Scientist: How can a nanobody grip a surface where oily side chains lie among charged ones that prefer to stay in water? That is the problem at this site on a polymerase beta nucleotidyltransferase domain-containing protein.

The target is: MSKADVKKIVKKYAKNLHKSDFPFSAIYLFGSHVTGKARKWSDIDVAVISNKLKGNKEKNILRLWQLRRDIDTRIEPLGFTVREFQNDEDPMVYEIRKTGIRIM

The starting nanobody is: QLQLVESGGGLVQPGGSLRLSCEASGFTVEFYLMAWYRQAPGKQRELVAFIRRGDIPVYADSVKGRFTISRDNAKNTVYLQMNSLRPEDTAIYYCAKSKDRKYGYSMGYWGKGTPVTVSS

Folding the sequences together gives this model.
Amino acid sequence: MSKADVKKIVKKYAKNLHKSDFPFSAIYLFGSHVTGKARKWSDIDVAVISNKLKGNKEKNILRLWQLRRDIDTRIEPLGFTVREFQNDEDPMVYEIRKTGIRIM
Amino acid sequence: QLQLVESGGGLVQPGGSLRLSCEASGFTVEFYLMAWYRQAPGKQRELVAFIRRGDIPVYADSVKGRFTISRDNAKNTVYLQMNSLRPEDTAIYYCAKSKDRKYGYSMGYWGKGTPVTVSS
């Protein structure tokens, strides 16, 4: 699967979030599909930056997982509030900011 | 009961080397994100390096090429090899374990820290 194909899948996921009243400030692709080490069945690692996660974070993370179902089940969403995504002490935030590709 | 015990800190001259160790008990380091942080007097704590299963280690730009994080699963221990030390590397170094293997969360468990002083 090409990087262009993965970007199309992530854009479709982003549109589904918007359609489903899950607002977001940004969406990043990161992980193996960015580093060039992806295999055919590799997970599609997606960071969703959204202040909706200030509320019940566990519930809203589960919602992100539910909303991939009709798009692509390889999507693995990670959720961050805007403030959380500014925190360079979080290793995943650090990695995403350093190597991730902003899709939306 | 989870525990992280750092060791290997001390006083070293500029250009010297130290190897920090973080021995874990109560969990298996292989299956978690393990990180080294440092905090200098009067500064915010900063991420130095981290490692997780199946991935290439990640380093802060300030230490890249000089520091190496590694893991010995048989000893349940994480290391930080620090070469070409500089005075600005002076800090208390902390080992940390992520809360969960699945999600990019902040660190859930911290060691007590081991002090490193780099000075003539």
């Amino acid at each position: 699967m090409s990087k262009a194909d993965v970007k199309k899948i992530v854009k479709k996921y982003a549109k589904n979030l918007h359609k489903s009243d899950f607002p977001f400030s940004a969406i990043y692709l990161f992980g193996s599909h960015v580093t060039g080490k992806a295999r055919k069945w590799s997970d599609i690692d997606v960071a969703v930056i959204s202040n909706k996660l200030k509320g019940n974070k566990e519930k809203n993370i589960l919602r992100l997982w539910q909303l991939r179902r009709d798009i692509d089940t390889r999507i693995e969403p990670l959720g961050f509030t805007v403030r959380e995504f500014q925190n360079d002490e979080d290793p995943m935030v650090y990695e995403i900011r350093k190597t991730g590709i902003r899709i939306m | 009961q989870l525990q992280l015990v750092e060791s290997g800190g001390g006083l070293v001259q500029p250009g010297g080397s130290l190897r920090l160790s973080c021995e874990a008990s109560g969990f298996t380091v292989e299956f978690y994100l393990m990180a080294w942080y440092r905090q200098a007097p009067g500064k915010q704590r900063e991420l130095v390096a981290f490692i997780r299963r199946g991935d290439i280690p990640v380093y802060a730009d300030s230490v890249k090429g000089r520091f190496t994080i590694s893991r010995d699963n048989a000893k349940n221990t994480v290391y930080l090899q620090m070469n070409s030390l500089r005075p600005e590397d002076t800090a208390i170094y902390y080992c940390a374990k992520s809360k969960d293997r699945k999600y990019g969360y902040s660190m859930g468990y911290w060691g007590k820290g081991t002090p490193v002083t780099v000075s003539s």

Colleague: All the structures and binding effects we discuss are computed predictions, not measurements. Numbering runs sequentially along each chain rather than following an antibody scheme. At the start, the binder's framework and its loops, CDR1, CDR2 and CDR3, meet the target around Pro91 and Met92, with the charged Glu89, Glu95 and Lys98 nearby.

Scientist: What happens with lysine in place of Arg101 and aspartate in place of Gly104, in the binder's CDR3?

Colleague: That design ranks far higher and becomes the current lead. Neither new residue holds a steady contact, though Gly104 grazed target Leu78 and Met92. Binder Lys102 gains a salt bridge to target Glu76, so the benefit may come indirectly, through loop shape.

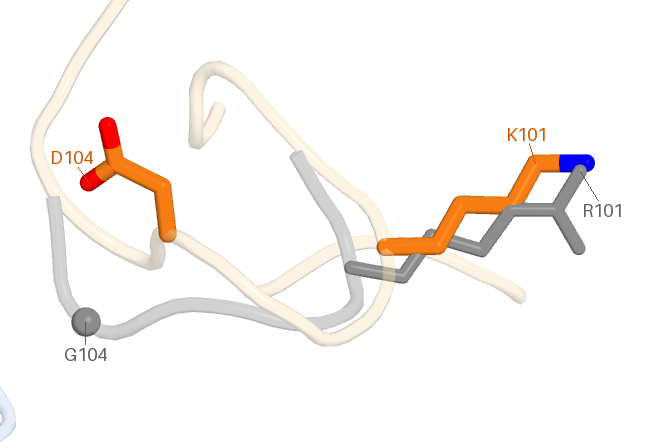
Lysine in place of Arg101 and aspartate in place of Gly104, with old side chains gray, new ones orange, and no target residue (otherwise blue) near enough to draw. Throughout, dashed lines are the polar contacts of just the one model drawn; some don't hold up in repeat predictions, and the text doesn't count them.

Scientist: And glycine in place of both Tyr103 and Tyr105, in the same loop?

Colleague: It ranks far lower. The rings rested on target Trp65 and on Leu78 and Met92, respectively, and now the binder cannot be placed reliably. Glycines probably both remove packing and loosen the loop.

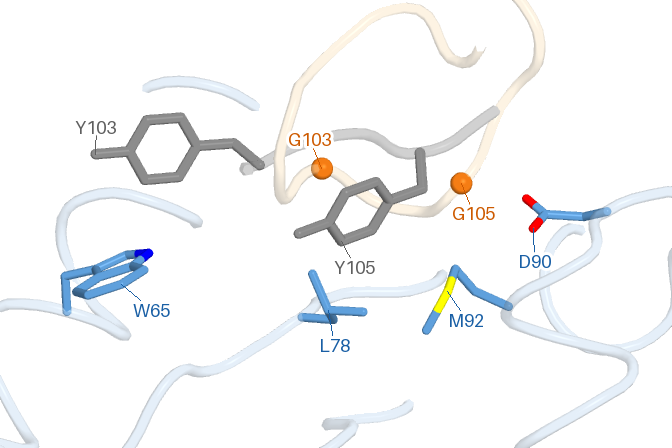
Glycine in place of Tyr103 and Tyr105, with target Trp65, Leu78, Asp90 and Met92.

Scientist: What about methionine in place of Arg52, in CDR2, and valine in place of Lys102?

Colleague: The pair is predicted to be very damaging. Packing against target Met92 and Trp65 survives, but neutral side chains cannot keep the salt bridges to target Asp45 and Glu76, which plausibly explains the drop.

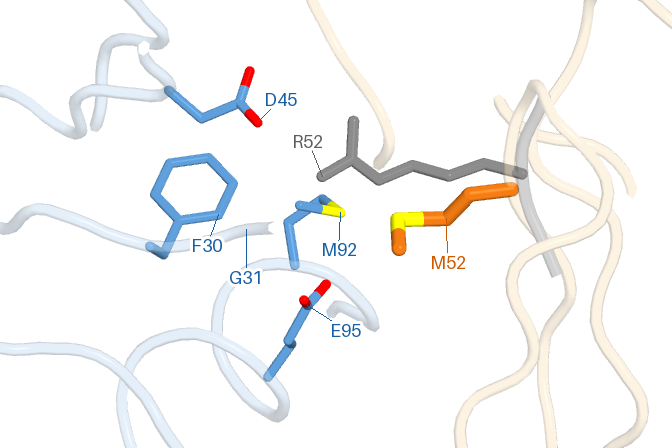
Methionine in place of Arg52, with target Asp45, Met92 and Glu95.

Scientist: Phenylalanine in place of Tyr105, with glycine in place of Ser106?

Colleague: This is predicted to be advantageous, and both changes join the current lead. The ring at 105 moves from target Leu78 and Met92 to Lys57. Binder Tyr103 leaves target Trp65 to lie against Met92 and Asp90, hydrogen-bonding to the latter, while binder Lys102 loses its packing and salt bridge. Glycine's flexible backbone may permit this rearrangement, but the changes come together.

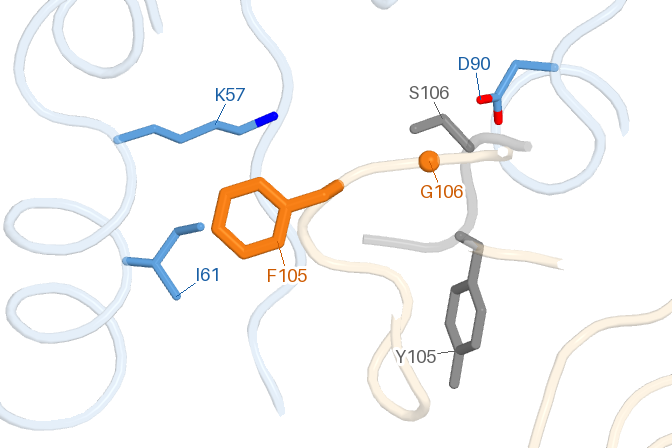
Phenylalanine in place of Tyr105 and glycine in place of Ser106, with target Lys57, Ile61 and Asp90.

Scientist: How about isoleucine in place of Val58, in CDR2, and glycine in place of Asp104?

Colleague: The design ranks lower. Isoleucine keeps valine's contact with target Tyr94. In the current lead, Asp104 lies against target Ile61 and makes a backbone hydrogen bond to Lys57, whereas glycine only brushes them. That loss may outweigh new salt bridges to target Glu76 and Glu95.

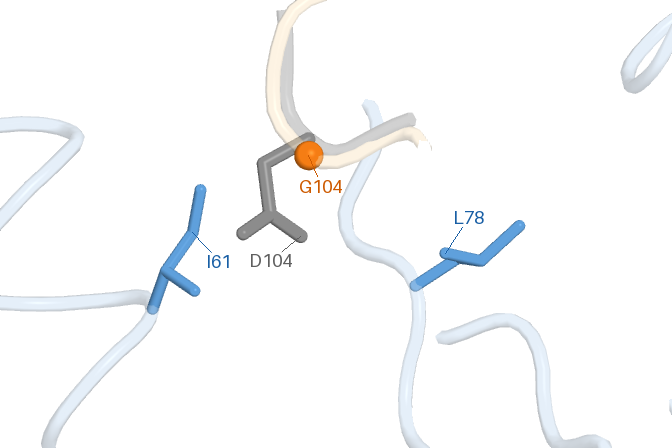
Glycine in place of Asp104, with target Ile61 and Leu78.

Scientist: Arginine in place of Lys102, and serine in place of Gly106?

Colleague: Together they are predicted to be damaging. Arginine reaches target Trp65 and Glu76, where lysine made little contact, but also nears the like charge of target Arg68. Binder Tyr103 loses its hold on target Asp90. Either the repulsion or that loss could be responsible.

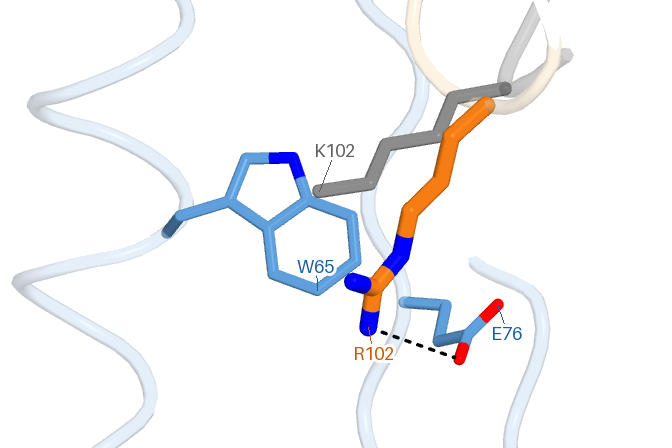
Arginine in place of Lys102, with target Trp65 and Glu76.

Scientist: What does aspartate in place of Phe31 do in CDR1?

Colleague: It is predicted to be tolerated, ranking about level, and is not kept. Neither side chain steadily touches the target, which probably explains the indifference.

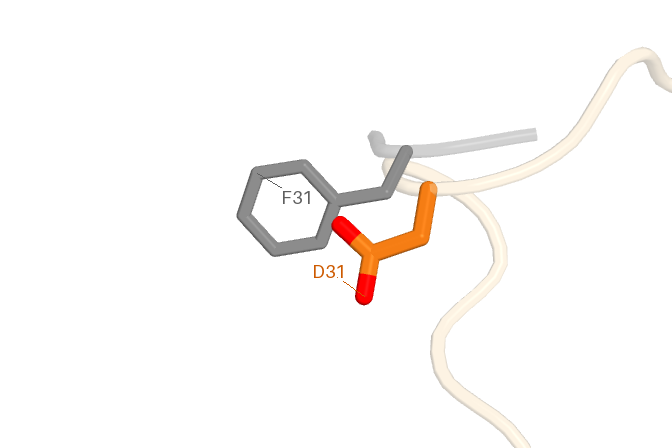
Aspartate in place of Phe31, with no target residue near enough to draw.

Scientist: And threonine in place of Pro57, in CDR2?

Colleague: That ranks higher and becomes the current lead. Neither residue has a lasting target contact, but binder Arg52 and Arg53 gain salt bridges to target Glu95 and Glu76, while binder Tyr37 stops packing against target Glu89. Removing proline's backbone constraint may help the arginines reach these acids.

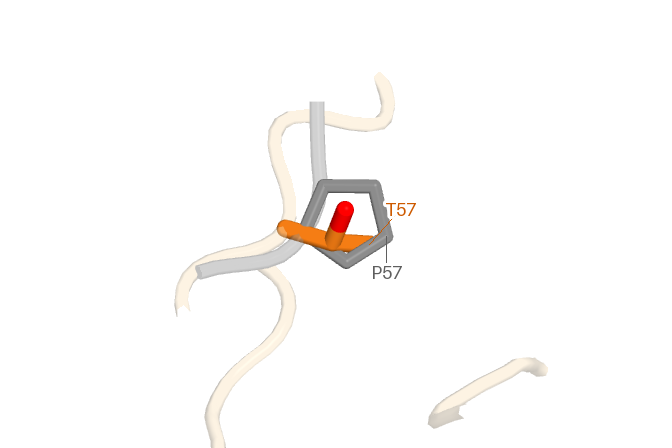
Threonine in place of Pro57, with no target residue near enough to draw.

Scientist: Aspartate in place of Leu33, in CDR1, with tryptophan in place of Phe105?

Colleague: This ranks far lower. Leucine covered target Pro91 and Met92, and phenylalanine met Lys57, but the new design has no dependable bound arrangement. A charge against that nonpolar patch could be costly, as could the larger ring.

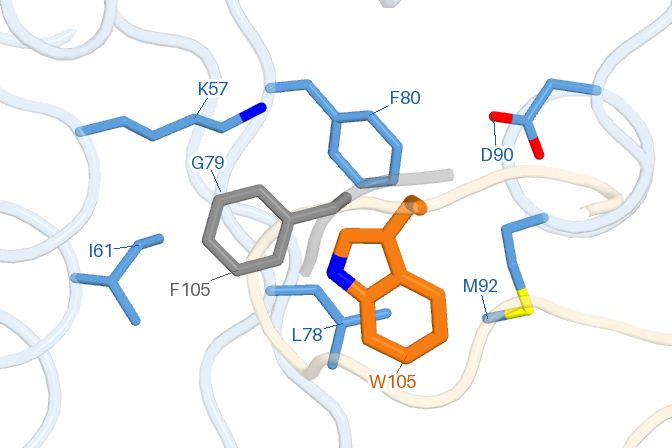
Tryptophan in place of Phe105, with target Lys57, Ile61, Leu78 and Met92.

Scientist: What about serine in place of Tyr59, in CDR2, and phenylalanine in place of Tyr103?

Colleague: The combination ranks lower. Position 59 loses its backbone hydrogen bond to target Tyr94. Phenylalanine, lacking tyrosine's hydroxyl, makes no hydrogen bond to target Asp90 and sits on Trp65 instead. Either loss may matter.

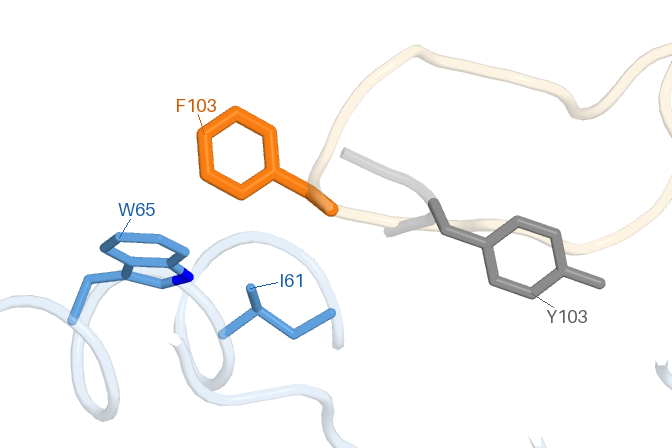
Phenylalanine in place of Tyr103, with target Ile61 and Trp65.

Scientist: Glycine in place of Asp104, and leucine in place of Phe105?

Colleague: They are predicted to be strongly damaging. Glycine gives up the hydrogen bond to target Lys57 and the packing against Ile61, and leucine fails to replace the ring's contact with Lys57. This stretch of CDR3 seems to lose its footing on the target helix.

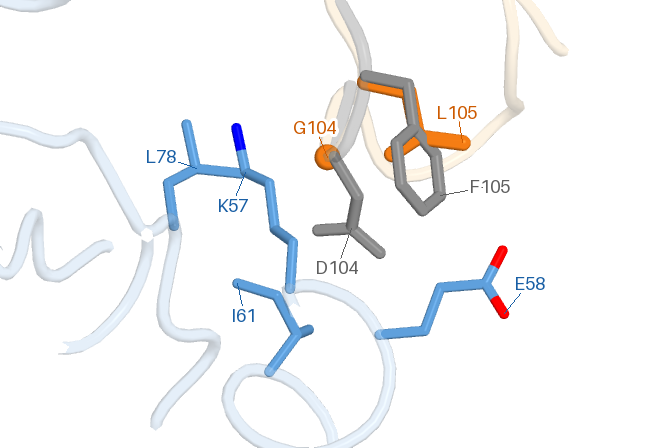
Glycine in place of Asp104 and leucine in place of Phe105, with target Lys57 and Ile61.

Scientist: In CDR2, histidine in place of Arg52 and lysine in place of Ile56?

Colleague: That design ranks much lower. Arginine lay along target Met92 and paired with Glu95, which isoleucine only skimmed. Neither replacement engages the target. Histidine is shorter and mostly neutral, and a nearby lysine apparently cannot compensate.

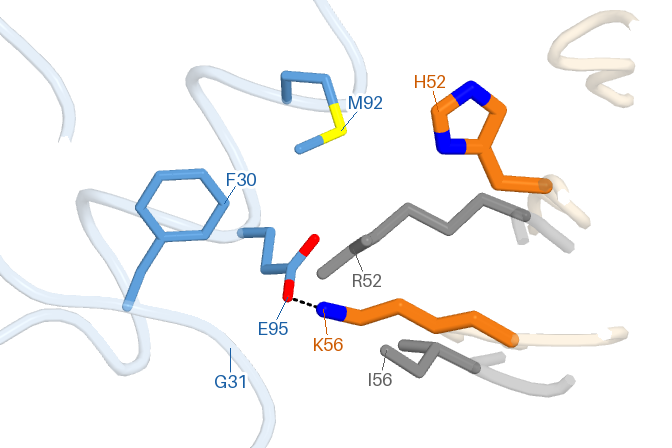
Histidine in place of Arg52 and lysine in place of Ile56, with target Met92 and Glu95.

Scientist: What about isoleucine in place of Val58 by itself?

Colleague: It is predicted to be tolerated, ranking about the same, so valine stays. Both rest against target Tyr94 and Glu95. This suggests that losing Asp104 caused the drop in the earlier pairing, although the current lead has since changed.

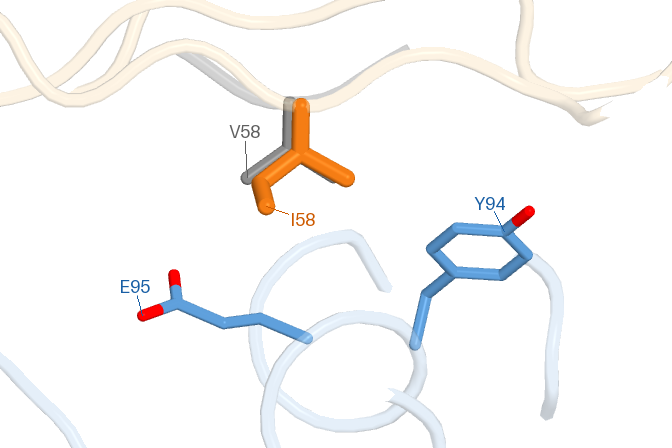
Isoleucine in place of Val58, with target Tyr94 and Glu95.

Scientist: Asparagine in place of Leu33?

Colleague: The design ranks far lower. Leucine's packing against target Pro91 and Met92 dwindles to a faint touch on Met92, and binder Tyr103 lets go of target Asp90. Asparagine is similar in size but polar, so this patch appears to need a hydrophobic partner.

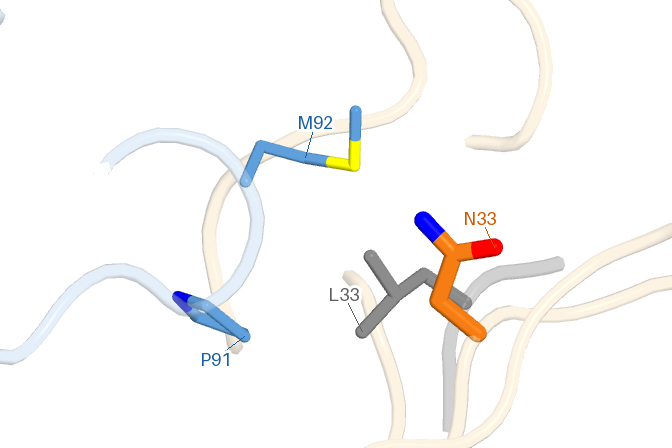
Asparagine in place of Leu33, with target Pro91 and Met92.

Scientist: And serine in place of Gly106 by itself?

Colleague: It is predicted to be highly damaging. Either residue only grazes target Asp90, but binder Tyr103 shifts from there to target Trp65, as in the earlier pairing with serine. Glycine probably allows a loop shape that serine disfavors.

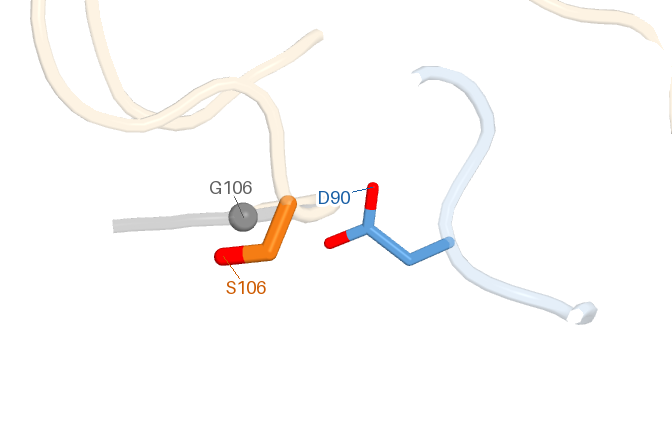
Serine in place of Gly106, with target Asp90.

Scientist: Asparagine in place of Met107, next along CDR3?

Colleague: That ranks much lower. Methionine sat against target Pro91, while the shorter, polar asparagine finds no steady partner. Binder Tyr103 again loses target Asp90, so methionine may also brace the loop.

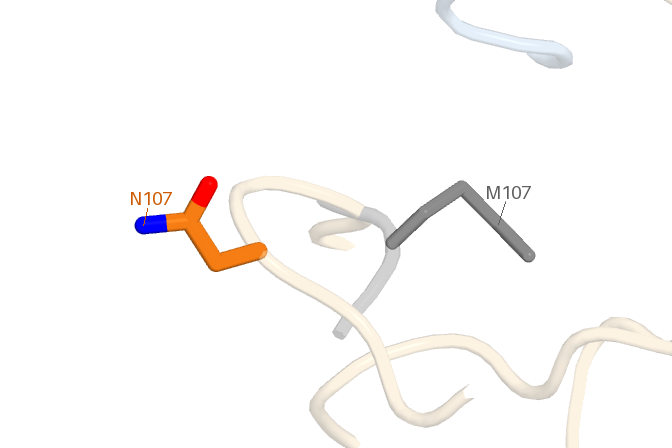
Asparagine in place of Met107, with no target residue near enough to draw.

Scientist: Leucine in place of Arg52, and asparagine in place of Arg53?

Colleague: These are predicted to be severely damaging. The arginines paired with target Glu95 and Glu76, and neutral replacements cannot form salt bridges. No trustworthy complex emerges, so that explanation rests on the old contacts.

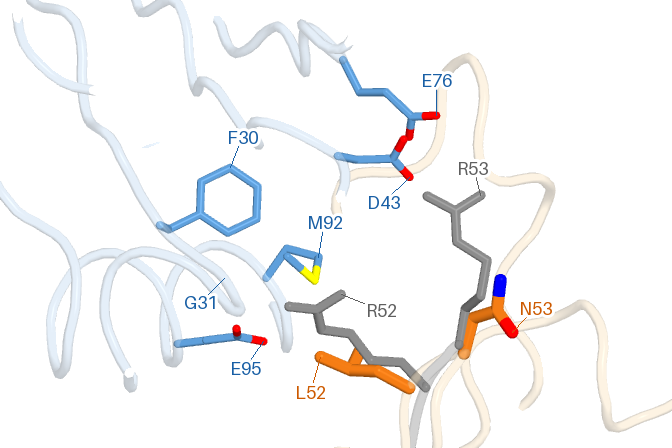
Leucine in place of Arg52 and asparagine in place of Arg53, laid onto the earlier pose, with target Glu76, Met92 and Glu95.

Scientist: Which design is best overall?

Colleague: The one carrying Thr57, Lys101, Asp104, Phe105 and Gly106. It ranks far higher than the start, and its interface is predicted with confidence.

Its sequence is: QLQLVESGGGLVQPGGSLRLSCEASGFTVEFYLMAWYRQAPGKQRELVAFIRRGDITVYADSVKGRFTISRDNAKNTVYLQMNSLRPEDTAIYYCAKSKDKKYDFGMGYWGKGTPVTVSS

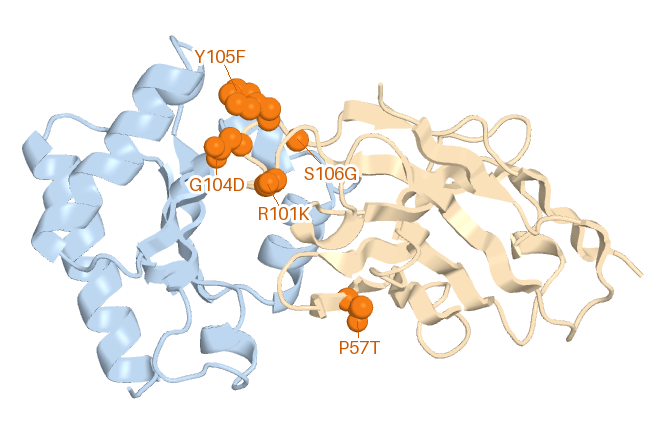
The final complex, with the target pale blue, the binder pale orange and side chains that differ from the start as orange spheres.

Scientist: So what does this target want from a binder?

Colleague: The predictions favor hydrophobic cover for target Pro91 and Met92, notably from binder Leu33 and Met107, bordered by arginines at 52 and 53 that reach target Glu95 and Glu76. In CDR3, they favor Tyr103 hydrogen-bonded to target Asp90, with Asp104 and Phe105 against the target helix bearing Lys57 and Ile61. Binder Gly106 and Thr57 seem to help by positioning their neighbors, while positions 31 and 58 accept the changes tried.

They disfavor polar residues at binder positions 33 and 107, serine at 106, and designs that strip away the CDR2 arginines or CDR3 rings. An extra salt bridge is no guarantee of a better rank when packing and hydrogen bonds are lost elsewhere.